# A nanobody against a DUF4398 domain-containing protein

Target sequence: MISIFRRLTFIFLISQLTTISAFGQSDIQNRAESALAEARSLNEKARIGGARWIIAEEHLLAAEELVSNQLYSDGLETANKAIHFFTLGLKQKKEPLYEHR

Starting nanobody (VHH) sequence: QVQLQESGGGLVQAGGSLRLSCAASGITLGRNLLAWYRQTPGKQRERIAIITSSGRTTYVDSVKGRFTISRDDAKNTMYLQMNSLIPEDTAVYYCNLISYGGGDLTHFWGRGTQVTVSS

Structure prediction before any mutation:
Amino acid sequence: MISIFRRLTFIFLISQLTTISAFGQSDIQNRAESALAEARSLNEKARIGGARWIIAEEHLLAAEELVSNQLYSDGLETANKAIHFFTLGLKQKKEPLYEHR
Amino acid sequence: QVQLQESGGGLVQAGGSLRLSCAASGITLGRNLLAWYRQTPGKQRERIAIITSSGRTTYVDSVKGRFTISRDDAKNTMYLQMNSLIPEDTAVYYCNLISYGGGDLTHFWGRGTQVTVSS
């Protein structure tokens, strides 16, 4: 009775530790994939609106390659840069103050 | 030392074809982005084609359907197949490797190859 209870307790604790580790890994992957999805949506809006900057597209393409190679931290950072540049392009098109470069 | 060397440029009559090559050394094509640019006198360089490591391609409208970018990672070489050439395609063509190792983008450039399309 007691021996079986202790073994079930160890199995449960090991399962929770494994779940926590897998959940932590899934968190960075989920954040990178979510940022990619946002960047892809902005890319389409910028393309249709004639507001797409080359640097924004290049960061999106690089982020897709990084995430597909499971480099999620670099992929997240690069995808966020893509989002930033897409947002600037769309904002400049809507509120043109200067045409520089 | 990263070096890119274009070849295959030259003089061709309108309607003709050329194939440009870009051989890389000091870096593998790997997961990097690859592009072709061209420049006419008095104008800024324009990116005309880009290809990912997965083979996704994008072209500017002026070359779409006539030009094909491709890569051969085993030969560490990329290509631009140029068909149905017109005099407006006359330019210096540059290969470009975009490295994104470490999270930052770095552009490497070839020295360029002249393409001249005569009427």

The target is a DUF4398 domain-containing protein from unclassified Betaproteobacteria, and the sequence may be just one domain of it. The site is mostly helical and strongly acidic. The target's E57, E58, E64, E65, D74 and E77 lie among the nonpolar I54, L61, A62 and L66, with H59, K81 and the loop residue L71 completing the surface.

All structures here are computed, and each effect comes from comparing predicted interfaces rather than from measurement. Residues are numbered sequentially along each chain, without an antibody numbering scheme. Every mutation is in the binder and is made on the best design so far.

## CDR1 and the target's L61 and L71

Scored against the target, variant L33V shows a predicted loss in affinity. The binder's L33, in CDR1, rests against the target's L61, and with valine there the complex cannot be modelled with confidence. Valine is shorter and branches closer to the backbone, so it may fail to reach L61, though there is no reliable structure to confirm this. L33 stays.

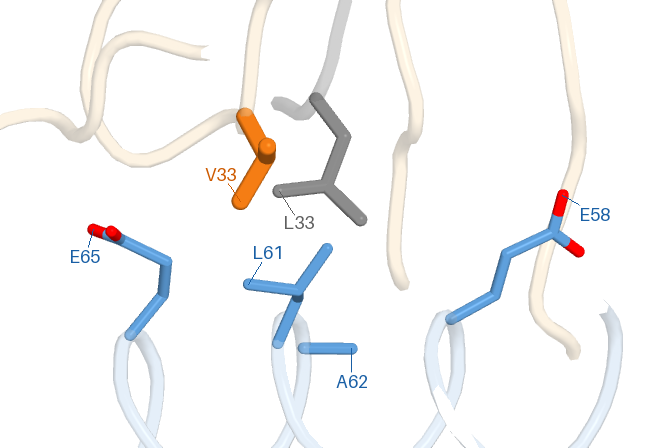
The L33V site with target residues E58, L61, A62 and E65, with the old side chain in gray, the new one in orange and the target in blue. In every panel, a dashed line is a polar contact in that particular model; some don't hold up in repeat predictions, and the text doesn't count them.

The prediction for R31Y is that it leaves binding about unchanged. The binder's R31 only grazes the target's N69 and L71, whereas tyrosine lies against both and hydrogen bonds to N69. Elsewhere, the binder's L33 gains contact with the target's E58, and its S54 backbone bonds to E65. The binder's Y100 shifts toward the target's D74 and away from A62 and E65. Gains and losses may cancel, and the mutation is not kept.

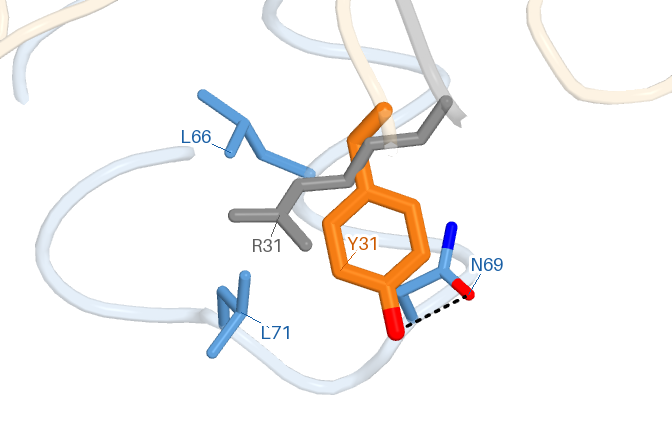
R31Y beside target residues L66, N69 and L71.

## The acidic patch at the target's E57, E58 and E65

Predicted binding strength for the I98P variant is far lower than for the best design so far. The binder's I98, in CDR3, sits against the target's E58, and the proline variant yields no trustworthy placement on the target. Proline restricts the backbone and removes an amide hydrogen, so it may disturb the base of the loop as well as the contact. I98 stays.

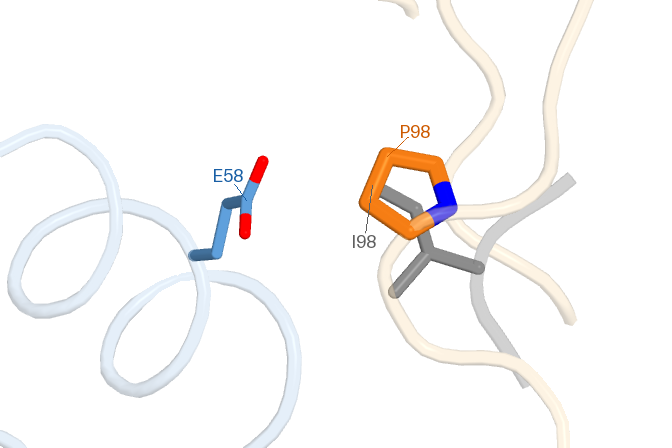
I98P near the target's E58, with the variant laid onto the earlier design's pose.

In terms of modelled binding, T58R makes the binder superior to the best design so far. The binder's T58, in CDR2, hardly reaches the target's E57, while arginine forms a salt bridge with it. A long, positively charged side chain suits this acidic surface, which probably accounts for the gain. T58R is carried forward.

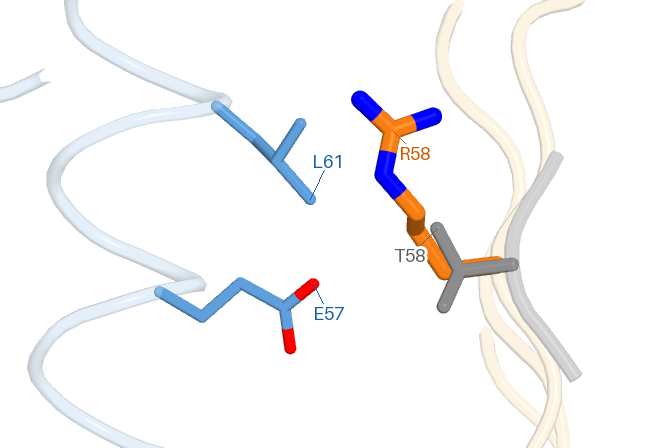
T58R with target residues E57 and L61.

In the S53F variant, predicted recognition of the target is about intact. The binder's S53, in CDR2, hydrogen bonds to the target's E65, which phenylalanine only brushes. The salt bridge from the binder's R58 to the target's E57 also disappears. The contacts do not explain why this costs so little, but neither interaction seems indispensable. The mutation is not kept.

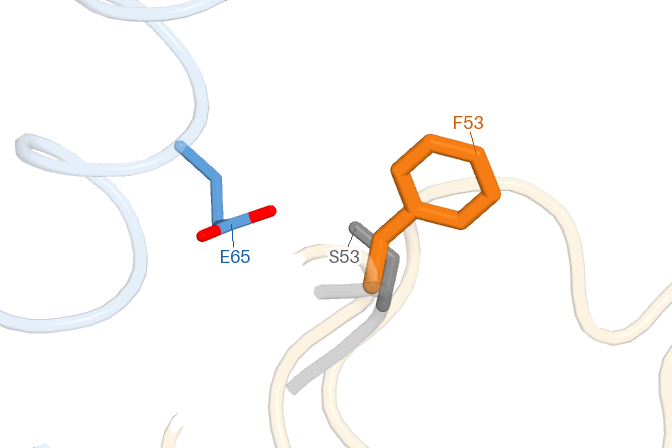
S53F beside the target's E65.

Variant I98L comes out with a large predicted loss in affinity. Leucine still lies against the target's E58, as isoleucine does, but that glutamate loses its hydrogen bond with the binder's Y37 and its salt bridge with the binder's R47, both framework residues. The two side chains are the same size and differ in where they branch. Isoleucine's particular shape may therefore help hold E58 among its polar partners, and I98 stays.

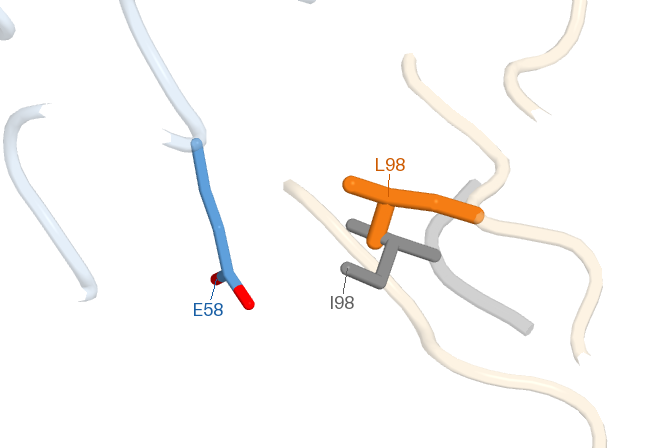
I98L beside the target's E58.

T52I is expected to weaken binding greatly. The binder's T52, in CDR2, sits against the target's E65, and isoleucine keeps that contact, so the contacts alone do not explain the drop. One possibility is that a bulkier side chain with no hydroxyl is a poor neighbor for the carboxylate. T52 stays.

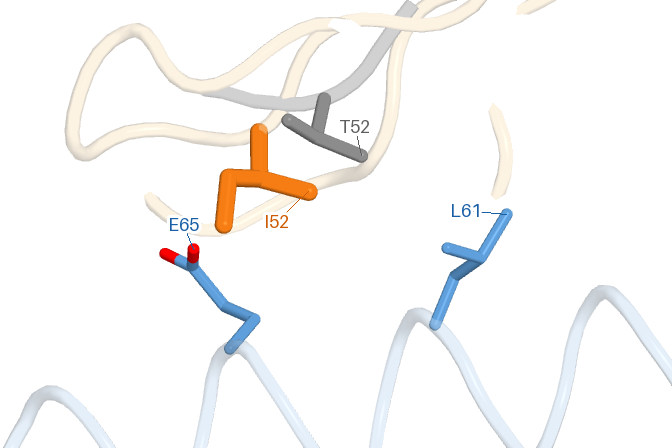
T52I with target residues L61 and E65.

Modelled binding strength for L105V is lower than for the best design so far. The binder's L105, in CDR3, spans the target's E58 and H59, while valine reaches only H59. The shorter side chain probably leaves the nonpolar stem of E58 less well covered. L105 stays.

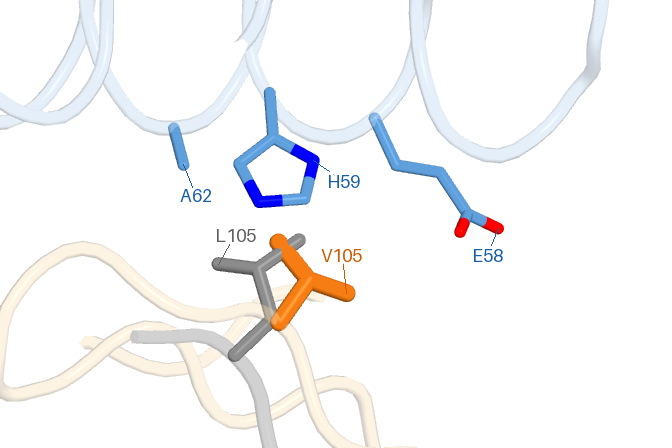
L105V with target residues E58, H59 and A62.

## The nonpolar contacts and the rim

For predicted binding, R31S puts the binder on par with the best design so far. Arginine's faint contact with the target's N69 and L71 gives way to a serine with no lasting contact at all. Since tyrosine is also neutral here, position 31 appears to contribute little in these designs. The mutation is not kept.

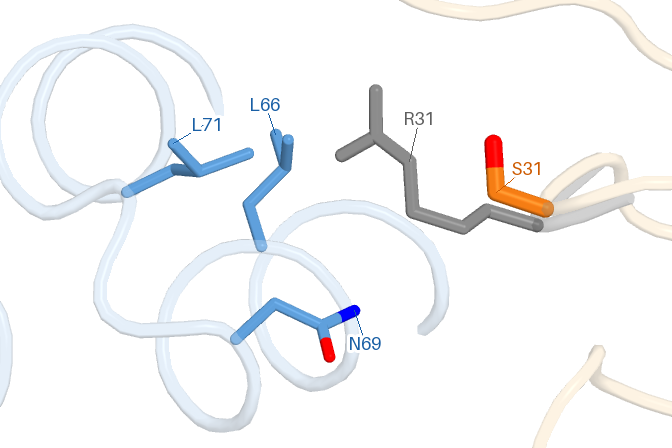
R31S near target residues L66, N69 and L71.

In the Y100L variant, modelled recognition of the target is poorer. The binder's Y100, in CDR3, covers the target's A62, E65 and L66. Leucine touches the same residues, and the binder's L105 also picks up A62, so no lost partner explains the result. A broad aromatic ring may simply fit this patch more closely than leucine can. Y100 stays.

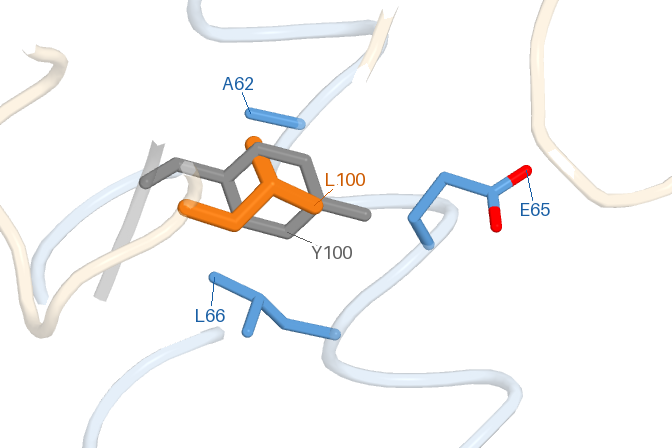
Y100L with target residues A62, E65 and L66.

Variant I50V gives essentially no change in predicted affinity. The binder's I50, in CDR2, leans on the target's L61, and so does valine. This position seems able to spare a carbon while the nonpolar contact survives, unlike positions 33 and 105, where valine is unfavorable. With nothing gained, I50 stays.

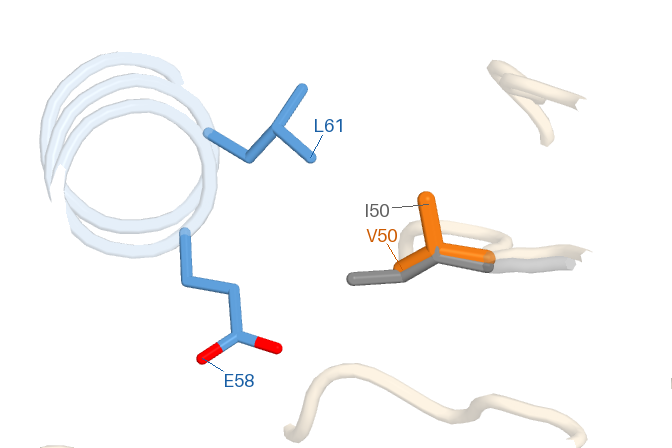
I50V with target residues E58 and L61.

The prediction for G30D is that it strengthens binding. Neither glycine nor aspartate at this CDR1 position makes a steady contact with the target, and the salt bridge between the binder's R58 and the target's E57 is lost. The contacts do not account for the gain. Replacing a flexible glycine might steady the loop, but that is conjecture. G30D is carried forward alongside T58R.

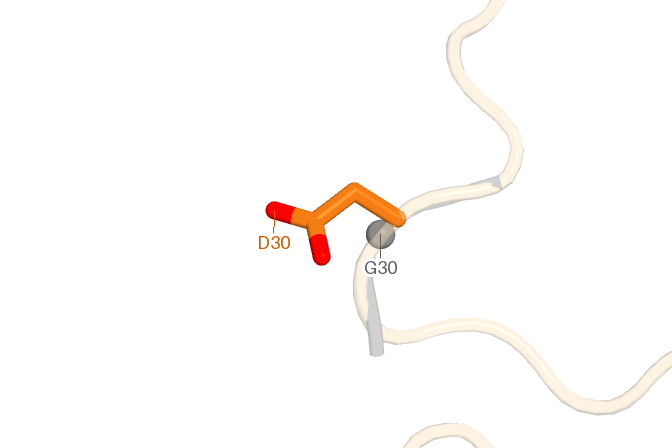
G30D, with no target residue close enough to be drawn.

Computed binding strength for G102N is about level with the best design so far. The binder's G102, in CDR3, skims the target's D74 and E77, and asparagine skims only E77. The added amide finds no firm partner, which fits a position at the rim of the interface. The mutation is not kept.

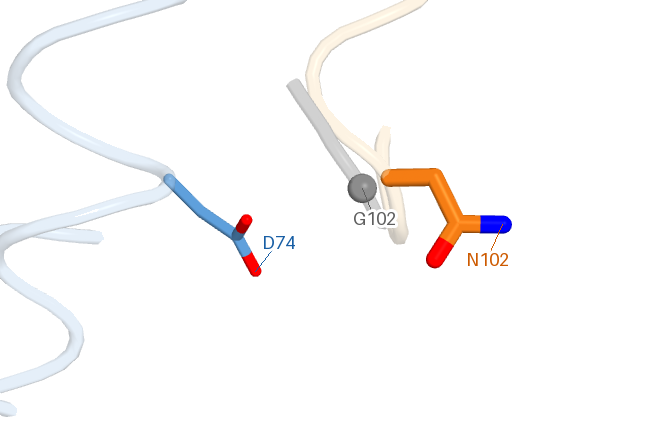
G102N near the target's D74.

## The CDR loops along the helical face

As modelled, I98R makes the binder far inferior to the best design so far. Isoleucine lies against the target's E58, and although arginine could in principle pair with that glutamate, no dependable bound structure emerges. With proline and leucine also strongly unfavorable, the position appears to select for shape, and an opposite charge is no substitute. I98 stays.

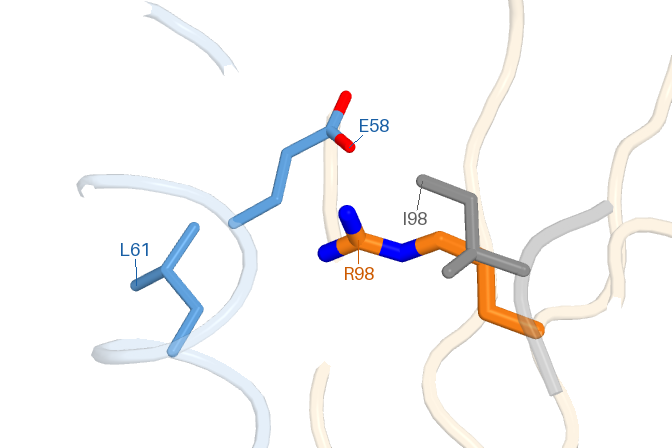
I98R with target residues E58 and L61.

With T52I, now made on the design carrying G30D, predicted recognition of the target is again far poorer. This time isoleucine contacts the target's L61 in place of threonine's partner, E65. That glutamate loses a hydrogen bond from the binder's S54 and a salt bridge from its R56, and the binder's R47 leaves the target's I54. New contacts from the binder's S53 backbone to E65, R58 to E57 and L105 to A62 do not compensate. Both T52I trials suggest that the space beside E65 suits a small polar residue, and T52 stays.

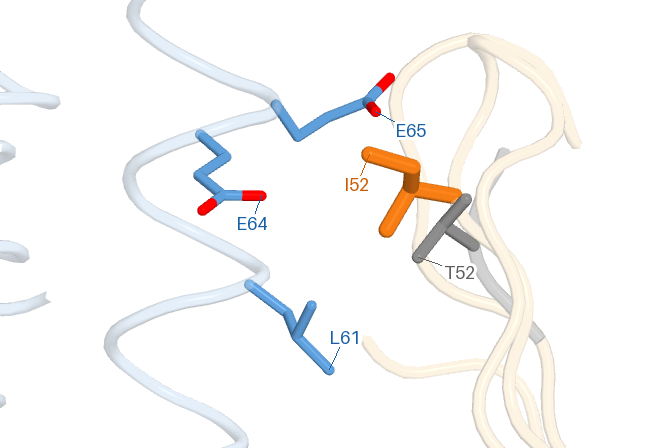
T52I with target residues L61, E64 and E65.

Variant Y100R shows a large computed loss in affinity. Arginine keeps tyrosine's contact with the target's L66 and reaches D74 to form a salt bridge, but it abandons A62 and E65. Together with Y100L, this suggests that broad coverage of the helix is worth more here than an extra charge pair. Y100 stays.

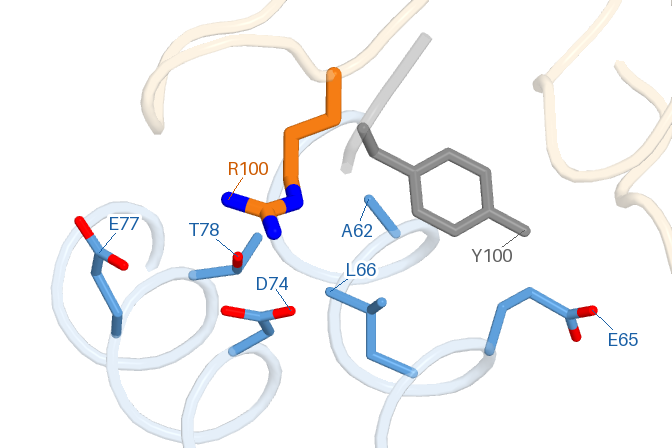
Y100R with target residues A62, E65, L66, D74, E77 and T78.

L29S is expected to strengthen binding. Neither leucine nor serine at this CDR1 position holds a contact with the target, but their neighbors shift. The binder's R31 gains a salt bridge with the target's D74, and its L33 trades contact with the target's A62 for E58. The effect is probably indirect, with the smaller residue letting CDR1 settle differently. L29S is carried forward.

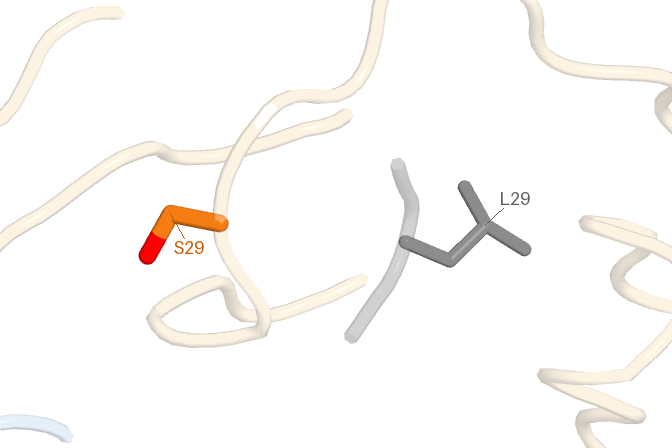
L29S, with the old binder laid onto the new pose and no target residue close enough to be drawn.

## What the target wants from a binder

The best design overall is L29S+G30D+T58R. It is predicted to bind far better than the starting nanobody, and its interface is modelled with confidence.

Final sequence: QVQLQESGGGLVQAGGSLRLSCAASGITSDRNLLAWYRQTPGKQRERIAIITSSGRTRYVDSVKGRFTISRDDAKNTMYLQMNSLIPEDTAVYYCNLISYGGGDLTHFWGRGTQVTVSS

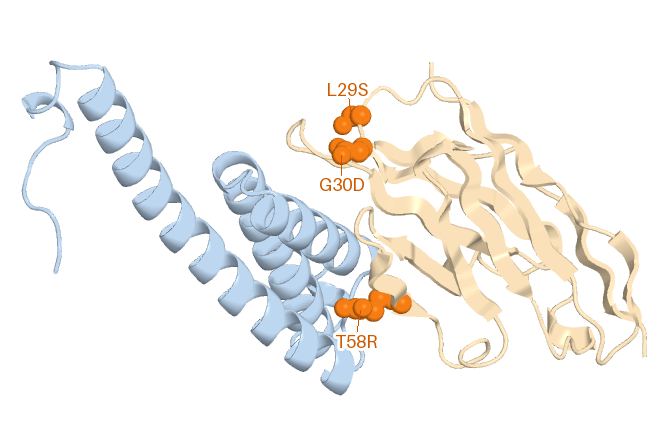
The whole final complex, with the target in pale blue, the binder in pale orange and the side chains that differ from the start as orange spheres.

The predictions favor close-fitting nonpolar side chains on the helical face, with hydrogen bond donors and positive charges around the glutamates. At the target's E58, the binder's I98 and L105 provide the fit, while its Y37, R47 and H107 provide polar partners. Position 98 favors isoleucine over every replacement tried, and position 105 favors leucine's reach. Over the target's L61, the binder's position 33 favors leucine, and position 50 accepts isoleucine or valine.

At the target's E65, the models favor a small, hydroxyl-bearing threonine at binder position 52, supported by S53, S54 and R56, although S53 tolerates phenylalanine. The binder's position 100 does best with tyrosine across the target's A62, E65 and L66. Arginine is favored over threonine at binder position 58, though in the final model it lies against the target's L61 and no longer bridges to E57. Toward the edge, the binder's R31 pairs with the target's D74, and its D104 with K81. Serine at binder position 29 and aspartate at 30 help without steady target contact.

The predictions argue against shortening the binder's L33 or L105, reshaping I98, putting a larger nonpolar residue at 52, or giving up the ring of Y100. Despite the acidic surface, they also disfavor arginine where it replaces a well-fitted side chain, as at binder positions 98 and 100.